The starting design is a nanobody that lies across strands and neighbouring helices of its target, a resolvase/invertase-type recombinase catalytic domain protein from Clostridia. No assay stands behind what follows: all structures and effects on binding are computed.

Target sequence: MKRVWIYSRIANAENLNDVYLIGQERSLKKLAEQHCFSIVGYSRDIGSGLNLNRKGLKEIENAISVNAIDTVIVKDMSRIGRNVFDVLSLLRDWKEQGIELLTADEL

Starting nanobody: QVQLVESGGGLVQAGGSLRLSCAASGFTVEDNNMYWYRQAPGKEREWVAAINDLDGSTEYADSVKGRFTISRDNAKNTVYLQMNSLKPEDTAVYYCYVFDDEPYWGQGTQVTVSA

Co-folded model of the target and the binder:
Amino acid sequence: MKRVWIYSRIANAENLNDVYLIGQERSLKKLAEQHCFSIVGYSRDIGSGLNLNRKGLKEIENAISVNAIDTVIVKDMSRIGRNVFDVLSLLRDWKEQGIELLTADEL
Amino acid sequence: QVQLVESGGGLVQAGGSLRLSCAASGFTVEDNNMYWYRQAPGKEREWVAAINDLDGSTEYADSVKGRFTISRDNAKNTVYLQMNSLKPEDTAVYYCYVFDDEPYWGQGTQVTVSA
């Protein structure tokens, strides 16, 4: 049974931020339920993705540190970040800690 | 400043029920994902339940699903954990948790379930 964290990010859409974030979360929740994953928590960020210093990602790191999860689910890799080297470095660190990243297309 | 204060723990026989409360200050529970964790003696802390701030949906660890219910009272800024059909393996210190730029934990409340 995968213990999963659902992570969402949007670029700032002003008055539509909640609409877009809820949409990502609901879609990912349905995919996780279809695969019988155990959903531990949700976090989210509003920002361009140009760096990884975001509150929602820090919340994931804390969930990892308390051994709450083994999997992170996102819509696509761009939700993690727009800098390929930063994203690959993060994913390597997660893999070394036993954390798997899954995208909606893979599910 | 962020504070979480748990209460409602105690000694109960197997099959019994308890309701834990987590009074929050320094932030609004309605606007934050809220969580319950627990830690049994000699074991790692484990996640128990979550309530999502965006739509109020709830999630539970497999070990408590169907027996525990997380809820909130936004007017009282309080989160609850209703625990039914308690088992000895539920014996633990129960912690309320929120992440608001930093992780914040309550002091914990002891739940002891006797056979």
């Amino acid at each position: 049974m995968k213990r999963v964290w659902i992570y969402s990010r949007i670029a700032n859409a002003e008055n539509l931020n909640d609409v877009y974030l809820i949409g990502q979360e609901r879609s990912l929740k349905k995919l996780a339920e279809q695969h019988c994953f155990s959903i531990v928590g949700y976090s989210r960020d509003i920002g361009s993705g140009l760096n990884l210093n975001r509150k929602g990602l820090k919340e994931i790191e804390n969930a990892i540190s308390v051994n709450a999860i083994d999997t992170v689910i996102v819509k696509d890799m761009s939700r993690i970040g727009r800098n390929v080297f930063d994203v690959l470095s993060l994913l390597r660190d997660w893999k070394e800690q036993g954390i798997e990243l899954l995208t909606a297309d893979e599910l | 400043q962020v504070q979480l204060v748990e209460s409602g723990g105690g000694l109960v026989q197997a099959g019994g029920s308890l309701r834990l409360s987590c009074a929050a200050s320094g932030f609004t529970v309605e606007d934050n994902n809220m969580y319950w964790y627990r830690q049994a003696p000699g074991k790692e802390r484990e996640w128990v339940a979550a309530i999502n701030d965006l739509d109020g949906s709830t999630e539970y660890a497999d070990s408590v699903k169907g027996r525990f219910t997380i809820s909130r009272d936004n007017a009282k800024n309080t989160v609850y954990l209703q625990m039914n059909s308690l088992k000895p393996e539920d014996t633990a210190v129960y912690y309320c948790y929120v992440f608001d730029d930093e992780p914040y934990w309550g002091q914990g409340t002891q739940v002891t379930v006797s056979a």

Residues are numbered sequentially along each chain, without an antibody scheme. The binder's CDR1 rests on the target's strands at W5, G41 and Y42, while CDR2 makes polar contacts with target E25, K29 and R44. CDR3 follows the target helix from K55 to N62, and the framework covers target V40 and V66 to A68. Mutations always refer to the binder and are made on the best design so far, the template.

Y35T with S57T gives what is predicted to be a much worse binder. In CDR1, Y35 packs against target W5 and G41 and hydrogen-bonds to target E59; in CDR2, S57 hydrogen-bonds to target K29. The mutant cannot be placed with confidence. Threonine may be too short at position 35, but the two effects are not separated.

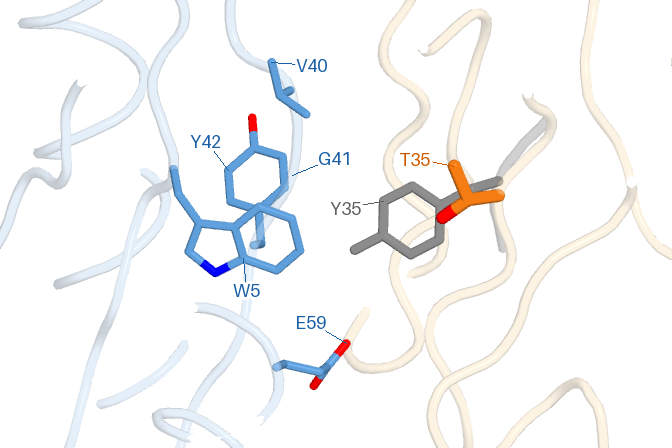
Y35T near target W5, G41 and E59, with the old side chain in gray, the new in orange and target residues in blue. Only one of the repeated predictions is pictured each time, with dashes for its possible hydrogen bonds; only those that persist from model to model count as bonds in the text.

The CDR2 variant L54M with E59D is predicted to enhance affinity and becomes the template. Methionine keeps the leucine's packing on target I22 and R44. The shorter aspartate keeps the salt bridge to target K29 and the contacts with I39 and Y42, and remains near the like-charged E33. These unchanged contacts do not explain the gain.

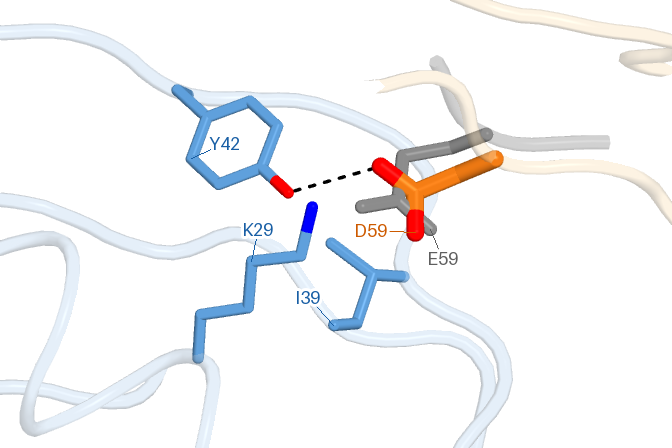
E59D with target K29, I39 and Y42.

For D59F, the prediction is sharply reduced affinity. Phenylalanine cannot reproduce the aspartate's salt bridge to target K29 or its hydrogen bond to Y42, and no reliable pose emerges. A bulky, nonpolar ring seems ill suited to this spot.

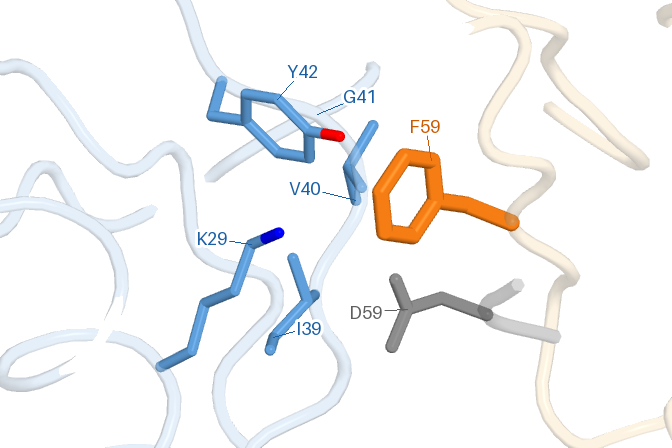
D59F beside target K29, I39 and Y42.

N33G combined with P103M probably makes a far poorer binder, according to the model. N33 in CDR1 hydrogen-bonds to the backbone of target Y42, and P103 in CDR3 rests on target N62. Both mutations could loosen their loops, which may be why the binding mode becomes uncertain.

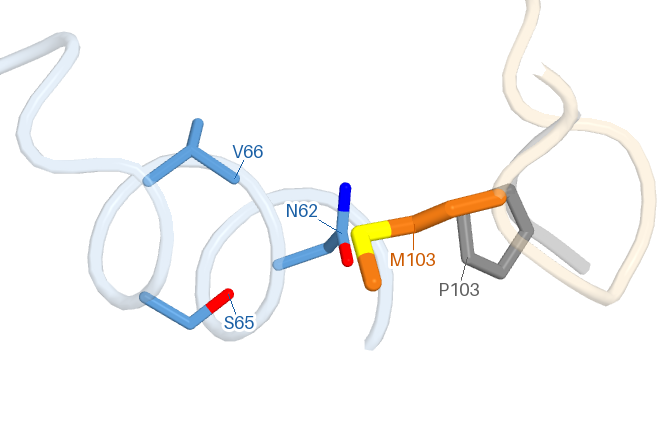
P103M laid onto the earlier design's pose, near target N62, S65 and V66.

The triple variant Y35F, Y97S and D101E is computed to be strongly affinity-lowering, with no dependable pose. In the template, Y35 packs on target W5 and G41, Y97 hydrogen-bonds to target N62, and D101 pairs with target K55. Shortening Y97 is the most drastic change chemically, although any of the three could be responsible.

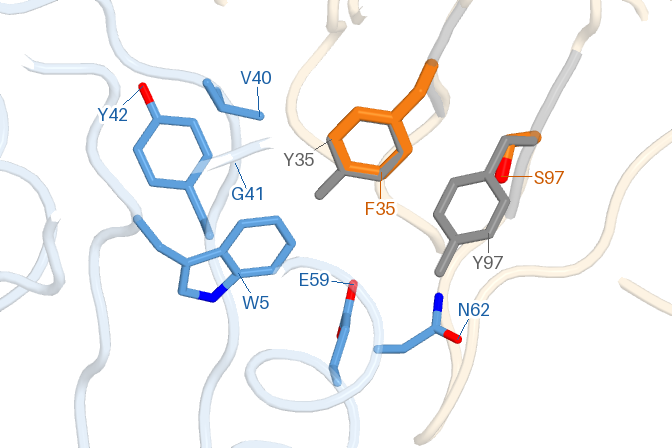
Y35F and Y97S laid onto the earlier design's pose, with target W5, G41, E59 and N62.

For D101W, the model predicts a large gain in affinity, and the mutation is carried forward. The aspartate in CDR3 touches only target K55, whereas tryptophan packs against R54, K55 and K58. The long aliphatic stems of these basic residues offer a plausible bed for an indole ring. Meanwhile, the binder's neighbouring D100 takes over the salt bridge to K55, so the design appears to add packing without giving up charge pairing.

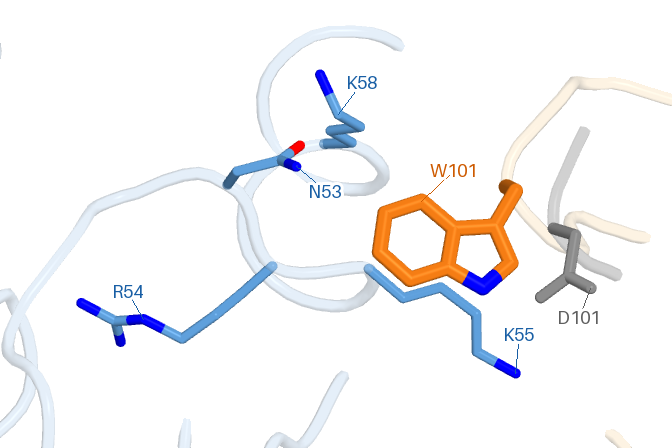
D101W with target R54, K55 and K58.

N52H with E102D is expected to bind much more weakly. N52 in CDR2 hydrogen-bonds to target E25 and R44; histidine loses both bonds and keeps only the packing on Y42. Binder M54 also shifts from target D18 and R44 toward E25. Position 102 in CDR3 makes no lasting contact with either acid.

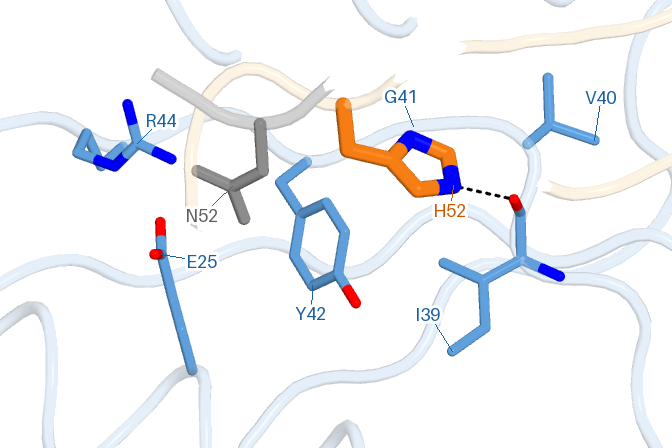
N52H among target E25, Y42 and R44.

Variant N33R with D53T is modelled as strongly affinity-lowering. Arginine forms a salt bridge to target E25, but gives up the backbone hydrogen bond to Y42 and brings its charge close to R44. In CDR2, threonine drops the aspartate's salt bridge to that same R44. Framework contacts with target N67 and A68 also disappear, suggesting that the disturbance spreads across the interface.

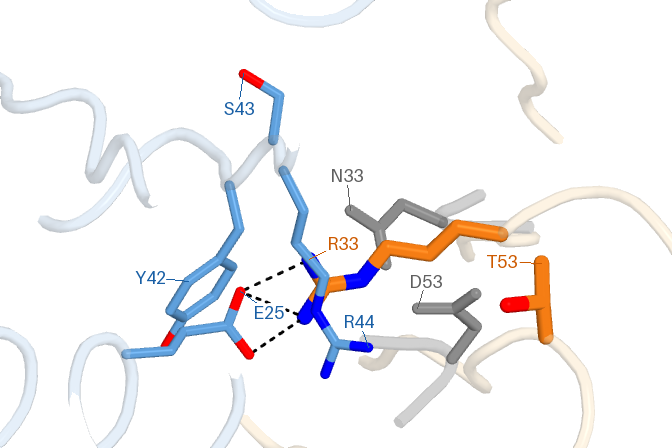
N33R and D53T with target E25, Y42 and R44.

The prediction for Y35M alone is a steep fall in affinity. Methionine still packs on target W5 but trades G41 for V40. Binder N33, D55 and D59 gain polar contacts, while binder N52 loses its bonds to target E25 and R44, and binder E44 its bond to target N67. The nanobody seems to shift in a way that this CDR2 accommodates poorly.

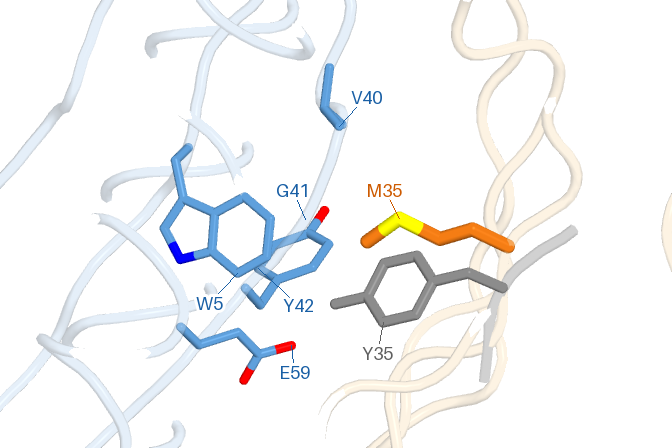
Y35M with target W5, V40 and G41.

D55S yields what is probably a worse binder in the model. In this template, the CDR2 aspartate packs on target I22 and forms a salt bridge with R26, while serine holds no stable contact. Binder D59 replaces S57 as the partner of target K29, apparently without compensating. An acid seems useful beside these basic residues.

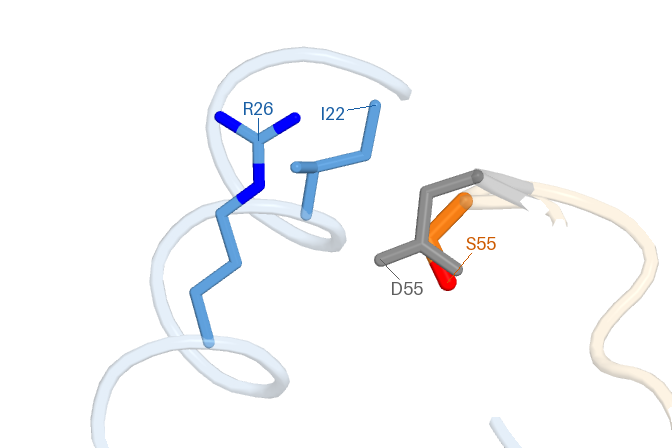
D55S near target I22 and R26.

N52H on its own is predicted to lower affinity, though less severely than it does with E102D. Histidine again packs on target Y42 without the asparagine's hydrogen bonds to E25 and R44, and binder D59 loses its bond to Y42. The imidazole finds no substitute polar partner here, which likely accounts for the decline.

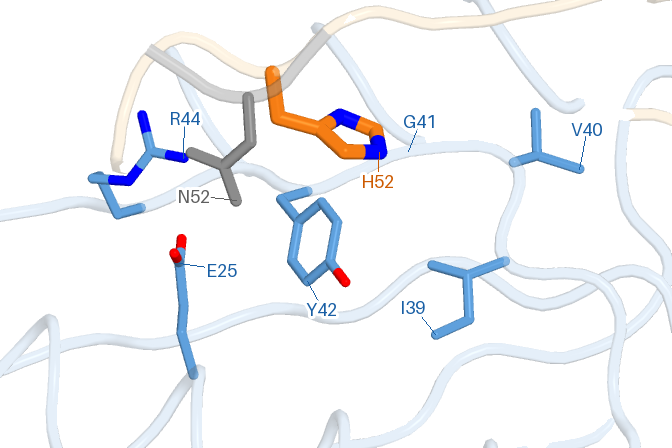
N52H with target E25, Y42 and R44.

For Y35M, N52H and D53G together, the computed verdict is enhanced affinity, and this design becomes the template. M35 again packs on target W5 and V40, but H52 now hydrogen-bonds to the backbone of target I39 and V40 and packs on I39 and Y42. G53 abandons the salt bridge to target R44, and binder M54 leaves D18, I22 and R44. Framework W47 gains target S38 and A68, and binder N33 bonds to target E59.

Two individually unfavourable mutations thus belong to a favourable combination. Releasing R44 may let CDR2 settle against the target backbone, but neither D53G alone nor the other two as a pair is tested, so the credit remains shared.

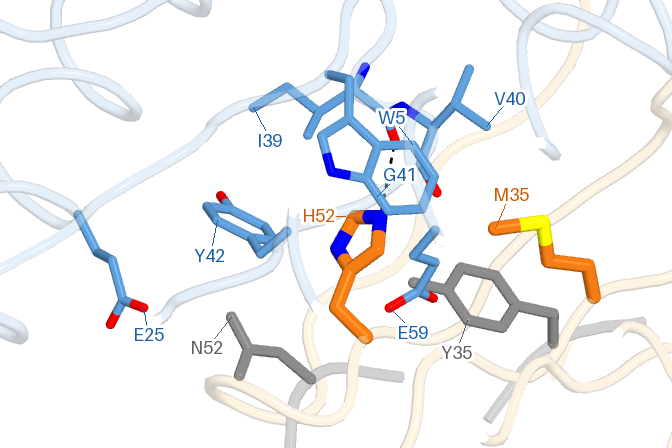
N52H and Y35M with target W5, I39, V40 and Y42.

A50K with F99P is predicted to be a far weaker binder and has no trustworthy pose. A50 in CDR2 only grazes target V40, whereas F99 in CDR3 packs against target K58, E59 and N62. Proline removes that broad aromatic surface, and lysine may be too large for position 50.

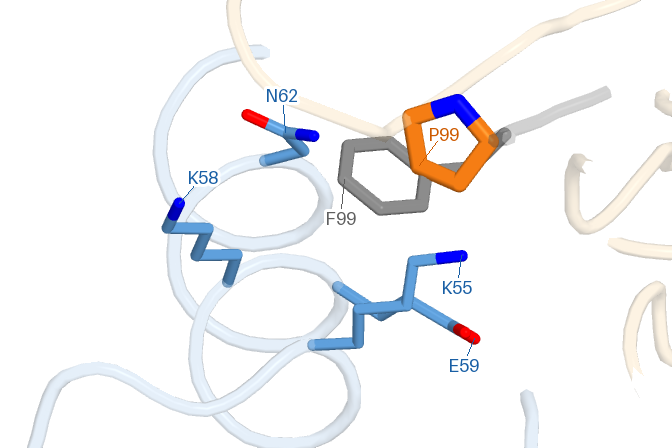
F99P beside target K58, E59 and N62.

Variant Y97W is predicted to roughly preserve affinity, and the template keeps its tyrosine. Tryptophan retains the hydrogen bond to target N62 and adds packing on target E59, while binder W105 picks up target V66. The larger ring appears tolerated, but its extra contacts bring no clear benefit.

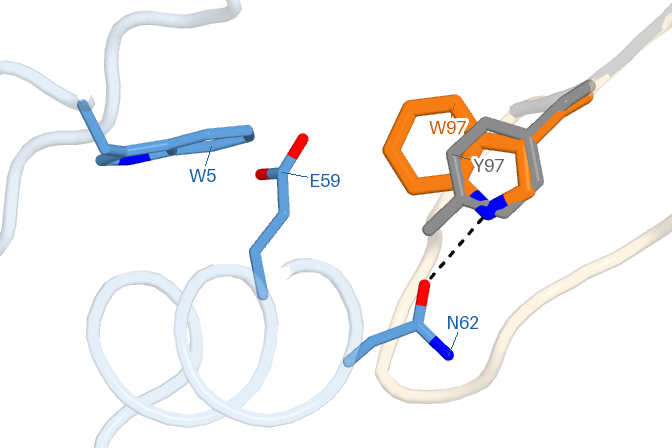
Y97W with target W5, E59 and N62.

For D59P with P103L, the forecast is greatly reduced affinity, and the pose is unresolved. Binder D59 now lies against target S38 and I39 and hydrogen-bonds to the I39 backbone. Proline lacks the polar side chain and could distort the binder's strand, while leucine replaces the rigid P103 that rests on target N62. Either change may matter.

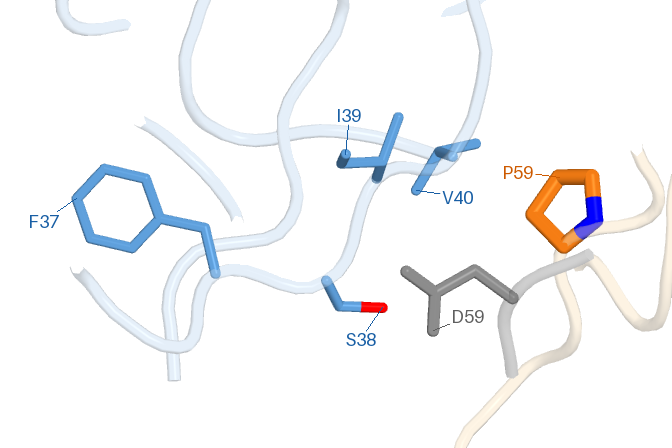
D59P beside target S38 and I39.

A50P, S57R and Y97T together probably give a much worse binder, as modelled. A50 and S57 make only glancing contact, with target V40 and with target K29 and Y42 respectively, while Y97 bonds to target N62. Without a credible pose, backbone strain from proline, repulsion between arginine and K29, and the lost reach of Y97 all remain possible causes.

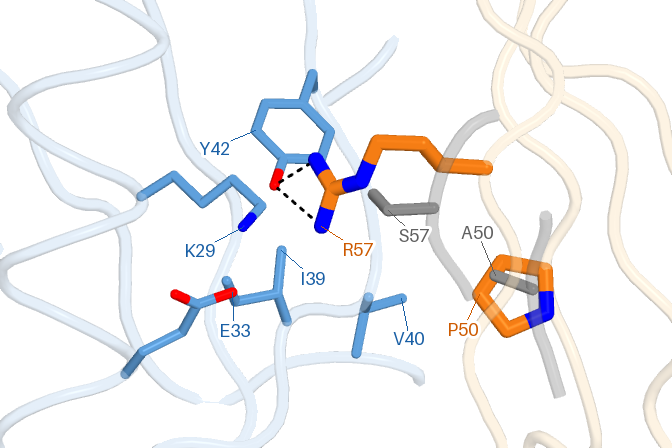
S57R and A50P with target K29, V40 and Y42.

The variant carrying N33K, D55N and D59Y is computed to lower affinity severely and finds no convincing placement. It alters the binder's hydrogen-bond donors and acceptors facing target Y42, E59 and I39, and removes the acid now paired with target K29. It also adds positive charge against a site already rich in basic residues, which may contribute.

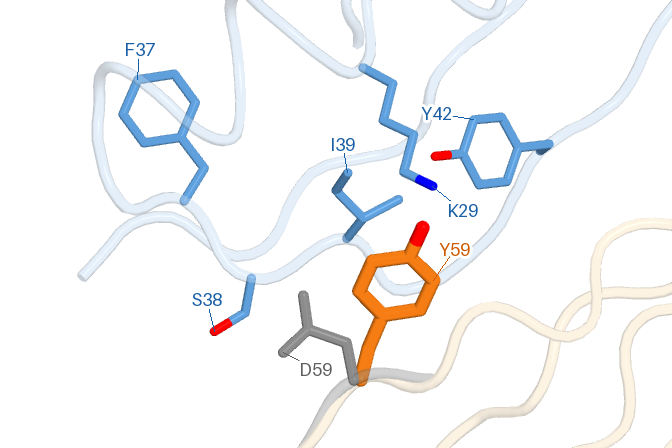
D59Y laid onto the earlier design's pose, near target K29, S38 and I39.

The prediction for F99V is a major loss of affinity, again without a reliable pose. Valine is hydrophobic but probably too short to span target K58, E59 and N62 as phenylalanine does. This single mutation points to F99 as a central contact, consistent with the result for the design containing F99P.

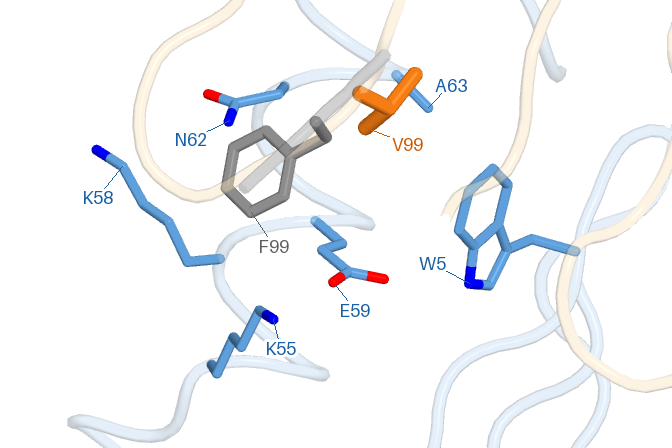
F99V with target K58, E59 and N62.

The best design overall carries Y35M, N52H, D53G, L54M, E59D and D101W. It has a confidently modelled interface and is predicted to bind far better than the start.

Final sequence: QVQLVESGGGLVQAGGSLRLSCAASGFTVEDNNMMWYRQAPGKEREWVAAIHGMDGSTDYADSVKGRFTISRDNAKNTVYLQMNSLKPEDTAVYYCYVFDWEPYWGQGTQVTVSA

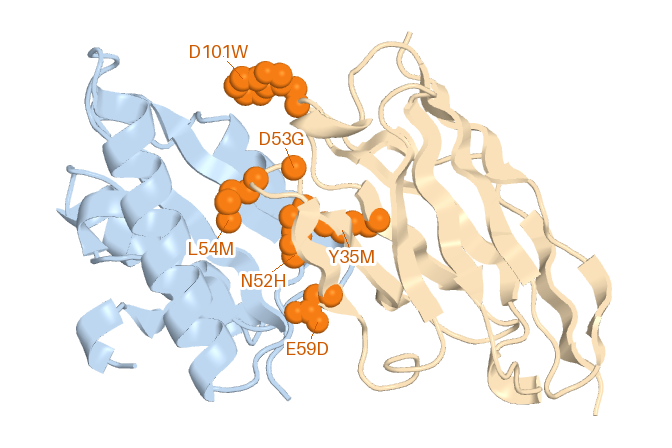
The final complex, with the target in pale blue, the binder in pale orange and side chains that differ from the start as orange spheres.

Against this target, the predictions favour large aromatic residues in CDR3: phenylalanine at binder position 99, tryptophan at 101, and tyrosine or tryptophan at 97, covering the target surface from R54 to N62. They also favour acids at binder 55 and 100 facing target K29 and K55, and small polar side chains, N33 and D59, that bond to the target backbone. Methionine at 35 and histidine at 52 are favoured only in combination with each other and glycine at 53. The changes to avoid are shrinking F99, placing a ring at binder 59 and removing the charge at binder 55. Designs that add basic residues to CDR1 or CDR2, or replace P103, also fare poorly in prediction, although those mutations are never tested alone.